A binder to this site on the FAD assembly factor SdhE from Granulosicoccus faced a mixed chemical problem: hydrophobic side chains lay among acidic and basic ones, across both helices and loops. Covering nonpolar surface is generally favorable, whereas stripping water from a charge carries a cost.

Target sequence: MNVEAEKLSKLRWRCRRGMRELDQAMRAYLDDHYVAASADEQALFEELQDLQDPDLFKLISGKAKEARYQIILDKMSFTLASRT

Starting antibody Fv: VH: EVKLHQSGAELVNPGASVKISCKAPGYTITNQFMEWVKQRPGHGLEWIGEIISVFNYINYNEKFKDKATFTADTSSNTAYMQLSSLTSDDSAVYYCAKGIYPYWGQGTTVTVSS VL: DIELTQSPSSMYASLGERVTITCKASQDIAGNLNWFQQKPGKSPKTLIYHANKLEDGVPSRFSGSGSGQDYSLIISSLEFEDMGIYYCLQSSLTPDTFGGGTKLELK

Co-folded model of the target and the binder:
């Protein structure tokens, strides 16, 4: 049974959220970092995918900060919210 | 200097609609969060919702999703909020603000006559 | 929705006094809290963002502190221009929500 392959396929499908910038950030992390990440970090990424799009986008854009996700958000390299 | 400039005050009849504009000279507002906020005398502040126009992203507060409609025009760099089916409860000052709220518009007073 | 409870709802203070205003969230908001000031007839002016970061152009007598559910705005030495209403705002979870405000008046 290809449970891990099916899991990765589902995670990749869930990276498609309908916003180009979200899709790119989520896909980049999954492609470049997820498999090599610790189990704890993998669980945090899956937690991010379970957020509603508005709350996910708050974190990815930098509008909201949450320290425990920062290791993942730094690897996404996406910042939209500007103070100037 | 005002970073966000809103359209002027409105005096309208019950049941009518009003469209408030919000514009920023000097930076692109349609590719960033634009927040909309309602303030009634004695009732504090309520978040109406937010838009990022070029991403086709709109998030309404459930309380306002049948009242407010957000649009934007990239060519004029202007965001809009339309309020429909106005009642006396809609009489308020309405603000636009940039995400994380570094800048607020000057406010647009809407008065619904009886 | 996250509820923000500000205390006190109003207060009097003297020039030069240290003023503390509190905001309690109904759940952990991870420091995603802004403080803003509103004077009569004026639009809001943000003072503090992300719990403790001072907005550009805001006097250094203003500071913010707190974490989790409990946050404070501090004015180290009250000046006449500081009279007005102070609000907290959270942007941790949708919908954004506001505290009920604290009216600060000169004694």

Binder residues are marked HC (heavy chain) or LC (light chain), and unmarked residues belong to the target; numbering is sequential along each chain. All structures and outcomes came from computational prediction, and none was measured in an experiment. Each round modified the best design so far, called the reference, and was compared with it.

Round 1 tested LC L93I + LC D96N. The leucine had rested against D55, and the aspartate had formed salt bridges with K58 and K63. The pair was predicted to be very harmful, and no reliable binding arrangement emerged. Removing a negative charge beside the lysines was a plausible cause, although its effect was not isolated.

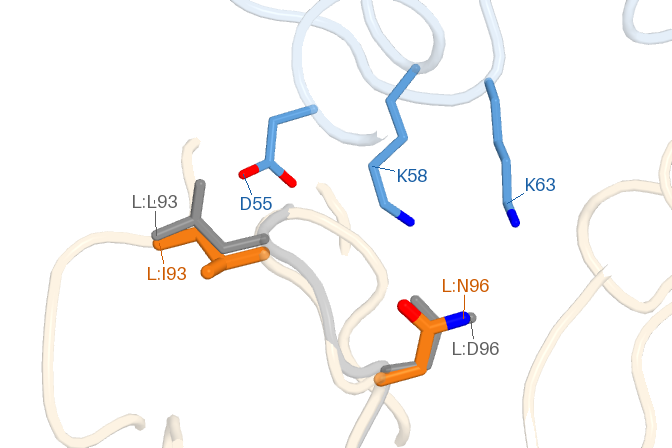
LC L93I + LC D96N on the earlier pose near D55, K58 and K63, with old side chains gray, new ones orange and target residues blue. Only one of the repeated predictions is pictured each time, with dashes for its possible hydrogen bonds; only those that persist from model to model count as bonds in the text.

Round 2 combined HC F33V + LC A30Y + LC N32E. The phenylalanine had contacted F57, S61, K63 and L80, the alanine had grazed K65 and E66, and the asparagine had met A64 and K65. The prediction was that this set was harmful. In a different pose, the valine touched S61 and K63, the tyrosine had no lasting partner, and the glutamate paired with K58 but approached D55, which may have repelled it.

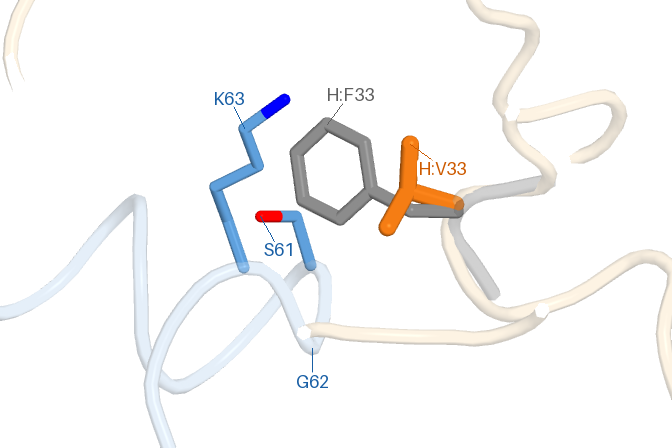
HC F33V on the new pose, with S61, G62 and K63.

In round 3, LC Y49D + LC S92D replaced a framework tyrosine lying against R83 and a serine that brushed D55 and K58. These substitutions were predicted to be severely harmful. The variant could not be placed with confidence, so contacts offered no explanation.

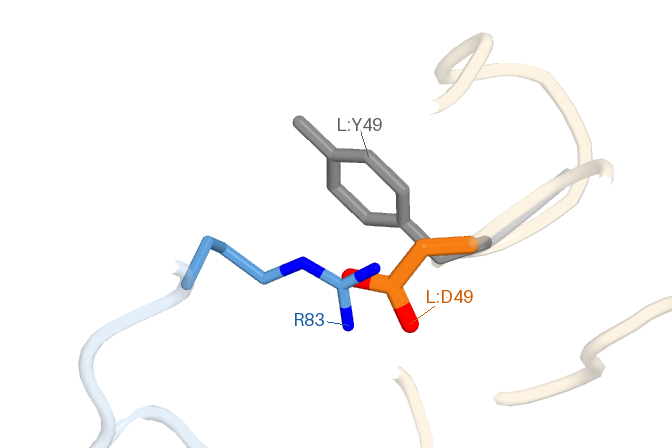
LC Y49D on the earlier pose, with R83.

Round 4 introduced HC S53T + LC T94D. The serine had no persistent contact, while LC T94 had touched P54 and hydrogen-bonded through its backbone to D55. A harmful effect was predicted. HC T53 remained unengaged, and the aspartate paired with K58, but neighboring contacts with P54, D55 and K58 disappeared. The new salt bridge apparently did not repay those losses.

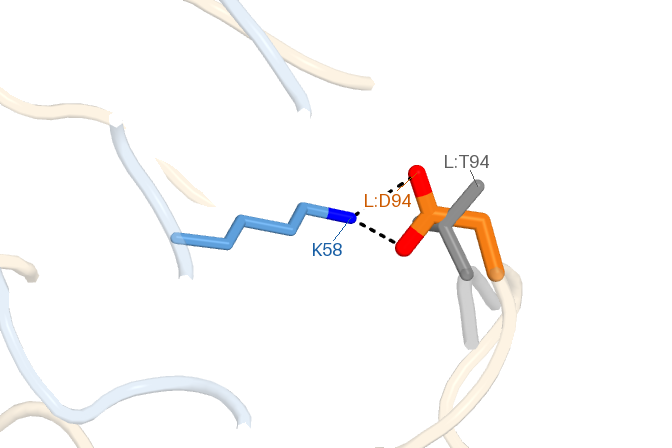
LC T94D on the new pose, with K58.

Round 5 made the single substitution LC S91G, at a residue whose backbone hydrogen-bonded to K58. It was predicted to be helpful and entered the reference. Glycine kept the same bond, so the contacts did not explain the gain; greater backbone freedom may have eased the fit of CDR-L3.

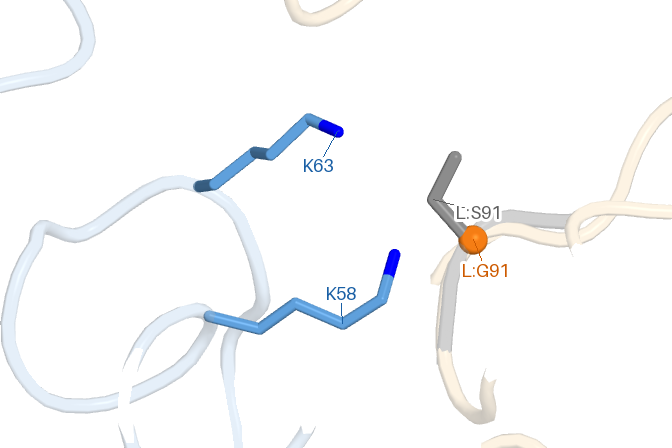
LC S91G, with K58 and K63.

Round 6 tested HC F55L + LC P95G. The CDR-H2 phenylalanine had lain against M19, E21, F57 and L80, whereas the proline had no regular partner. Predicted to be helpful, both were carried forward. The pose shifted: the leucine met G18, M19, D53 and P54, and the glycine grazed K58. HC N31 gained a hydrogen bond to E21 and HC E50 a salt bridge to K58, while HC Y57 left M19 and F57. Better polar pairing may have accounted for the gain, but neither substitution could be credited alone.

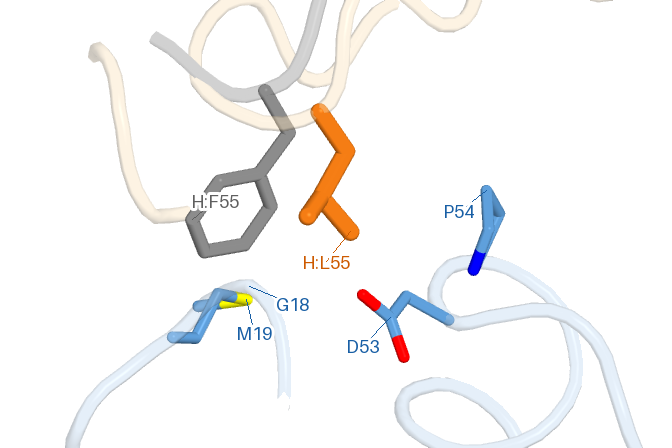
HC F55L on the new pose, with G18, M19, D53 and P54.

In round 7, HC L55V + HC Y57L changed that leucine and a tyrosine that had touched P54 and hydrogen-bonded to K58. The combination was predicted to be strongly harmful. Valine contacted M19 and F57, and the new leucine kept only P54; the bond from HC N31 to E21 also vanished. The smaller side chains probably lacked the reach, and at HC 57 the hydrogen-bonding group, to maintain the earlier fit.

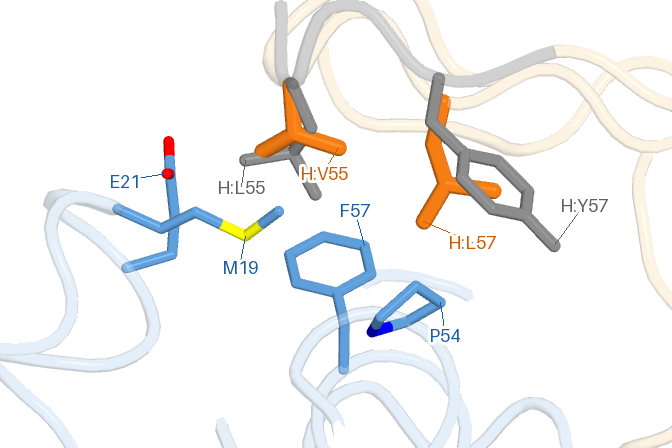
HC L55V + HC Y57L on the new pose, with M19, E21, P54 and F57.

Round 8 examined LC Y49R + LC H50N. The tyrosine had contacted R83, and the histidine had touched G62 and K65, hydrogen-bonding to the G62 backbone. The pair was predicted to be harmless but brought no advantage, so the reference stood. Arginine found no stable partner and asparagine only skimmed K65, suggesting that the original contacts were dispensable.

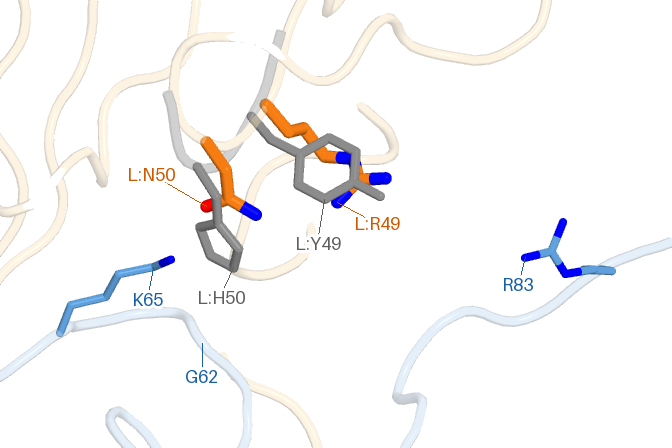
LC Y49R + LC H50N, with G62, K65 and R83.

Round 9 applied HC E50K + HC Y57I to the glutamate bridging K58 and K63 and the tyrosine beside P54 and K58. The predicted effect was very harmful. The binder docked differently, with its new lysine unengaged and the isoleucine against K63. Placing a positive charge opposite target lysines likely contributed, as might losing the aromatic ring.

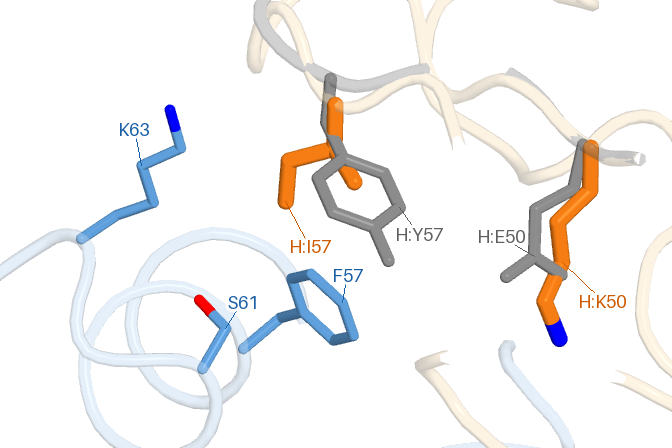
HC E50K + HC Y57I on the new pose, with F57, S61 and K63.

Round 10 comprised HC L55F + HC Y57D + LC S92Y. The leucine had contacted G18, M19, D53 and P54, the tyrosine P54 and K58, and the serine, lightly, K58 and A64. Together they were predicted to be highly harmful. In another pose, phenylalanine lay against E21, F57, I60 and L80, and the LC Y92 backbone bonded to K58. The aspartate sat near E21, a possible source of repulsion.

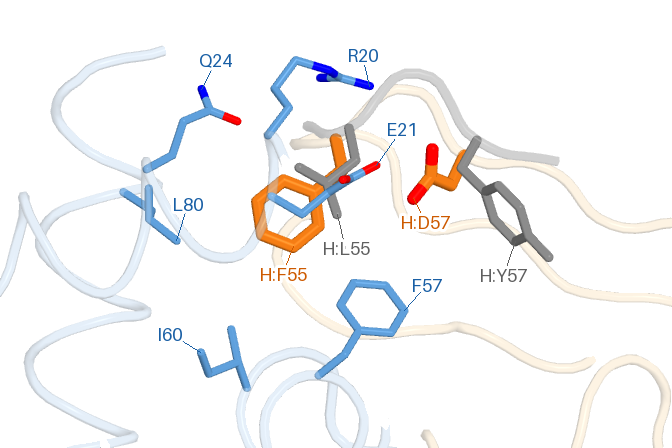
HC L55F + HC Y57D on the new pose, with R20, E21, Q24, F57, I60 and L80.

Round 11 tested HC I52S + HC Y57L + LC A30R. The isoleucine had covered M19 and F57, the tyrosine had engaged P54 and K58, and the alanine had touched K65 and A67. This set was predicted to be severely harmful and yielded no dependable pose. Reduced hydrophobic packing by CDR-H2 was one possible reason.

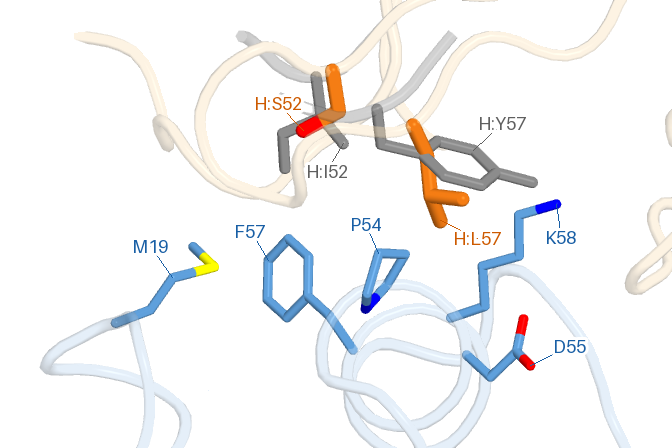
HC I52S + HC Y57L on the earlier pose, with M19, P54, D55, F57 and K58.

In round 12, LC G31S + LC L93E replaced a glycine that grazed K65 and a leucine lying among D55, K58, L59, A64 and E66. A strongly harmful result was predicted. The pose changed, and neither new residue held a contact. Glutamate was probably ill suited to a position bordered by nonpolar and acidic side chains.

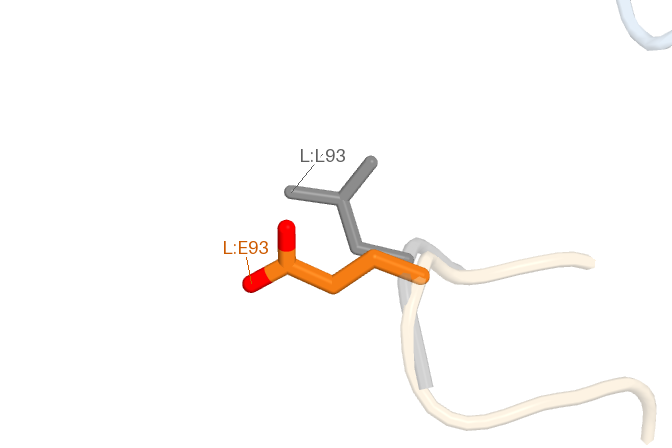
LC L93E on the new pose, with no target residue near enough to draw.

Round 13 exchanged the tyrosine contacting P54 and K58 through HC Y57W alone. This was predicted to be harmless, with essentially no change, and was not retained. Tryptophan lay against both residues without the hydrogen bond to K58, while the LC S92 backbone gained one. Aromatic packing therefore seemed more important here than the hydroxyl group.

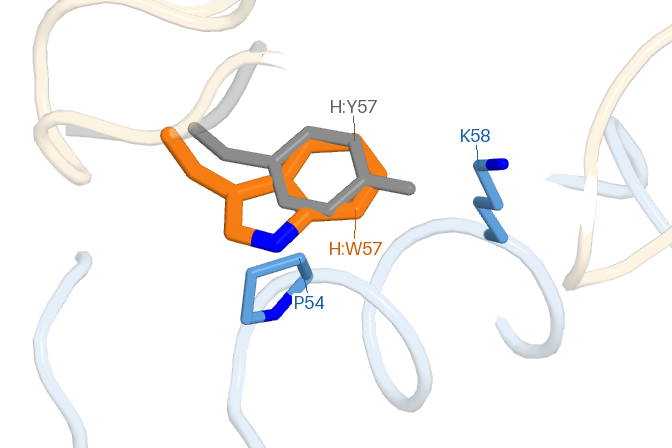
HC Y57W, with P54 and K58.

Round 14 combined HC L55I + HC G99L + HC I100F. The leucine had met G18, M19, D53 and P54; in CDR-H3, the glycine had brushed S82 and the isoleucine had engaged K63 and R83. The substitutions were predicted to be very harmful. HC I55 kept only M19 and P54, HC L99 had no steady partner, and HC F100 touched G62, K63 and R83. Poorer CDR-H2 packing or crowding in CDR-H3 could have been responsible.

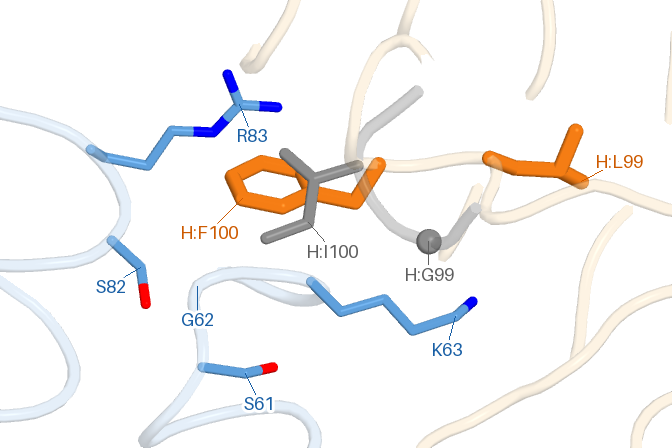
HC G99L + HC I100F, with S61, G62, K63, S82 and R83.

Round 15 introduced HC F33E + LC A30W + LC H50N. The phenylalanine had contacted F57, K58 and K63, the alanine K65 and A67, and the histidine G62 and K65. The set was predicted to be helpful, and the variant became the reference. Glutamate still lay against F57 and K58 and added a salt bridge to K58, tryptophan rested on A67, and asparagine skimmed K65. The HC G99 backbone also gained a hydrogen bond to K63. The added charge pairing was a reasonable explanation, though it was not tested separately.

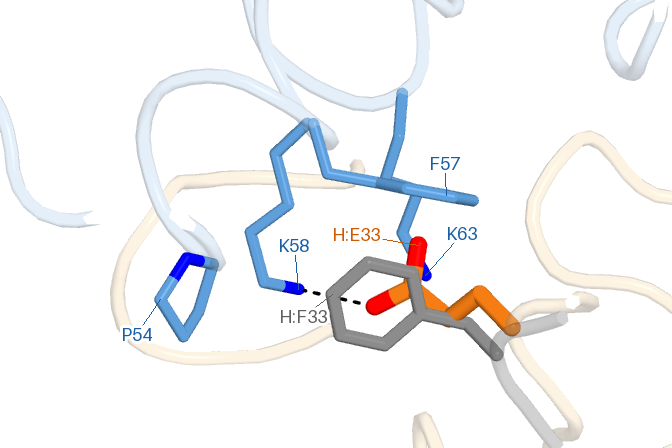
HC F33E, with P54, F57, K58 and K63.

Round 16 tested LC E55K, at a CDR-L2 glutamate that had formed a salt bridge with R83. The reversal was predicted to be harmful. Lysine made no lasting contact, and the backbones of HC I100 and HC Y101 lost their hydrogen bonds to R83. The glutamate had probably helped hold that arginine against CDR-H3.

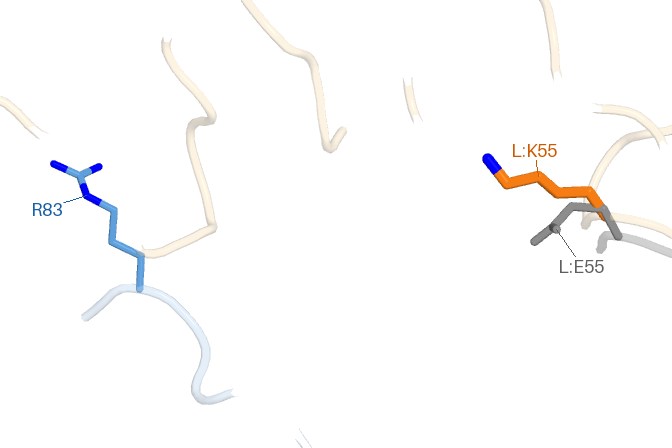
LC E55K, with R83.

The best design overall came from round 15 and carried HC F33E + HC F55L + LC A30W + LC H50N + LC S91G + LC P95G. It was predicted to be far better than the starting Fv, with a confidently modelled interface.

Final sequence: VH: EVKLHQSGAELVNPGASVKISCKAPGYTITNQEMEWVKQRPGHGLEWIGEIISVLNYINYNEKFKDKATFTADTSSNTAYMQLSSLTSDDSAVYYCAKGIYPYWGQGTTVTVSS VL: DIELTQSPSSMYASLGERVTITCKASQDIWGNLNWFQQKPGKSPKTLIYNANKLEDGVPSRFSGSGSGQDYSLIISSLEFEDMGIYYCLQGSLTGDTFGGGTKLELK

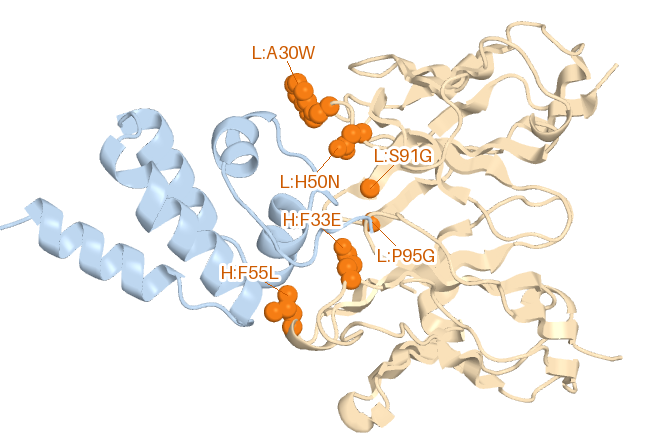
The final complex, with the target pale blue, the binder pale orange and side chains differing from the start as orange spheres.

Overall, the predictions favored acidic side chains facing the target's basic ones: HC E33, HC E35, HC E50 and LC D96 around K58 and K63, and LC E55 at R83. They also favored nonpolar packing, with HC I52, HC V54 and HC L55 over the M19 and F57 patch, an aromatic ring at HC 57 against P54 and K58, and LC L93 beside L59 and A64. Glycine was preferred to serine at LC 91, and CDR-H3 supplied backbone hydrogen bonds to K63 and R83. The predictions argued against neutralizing or reversing the acids, placing new ones near E21 or D55, and shrinking HC I52, HC L55 or HC Y57. Apart from the reversal at LC 55, these cautions rested on combined substitutions.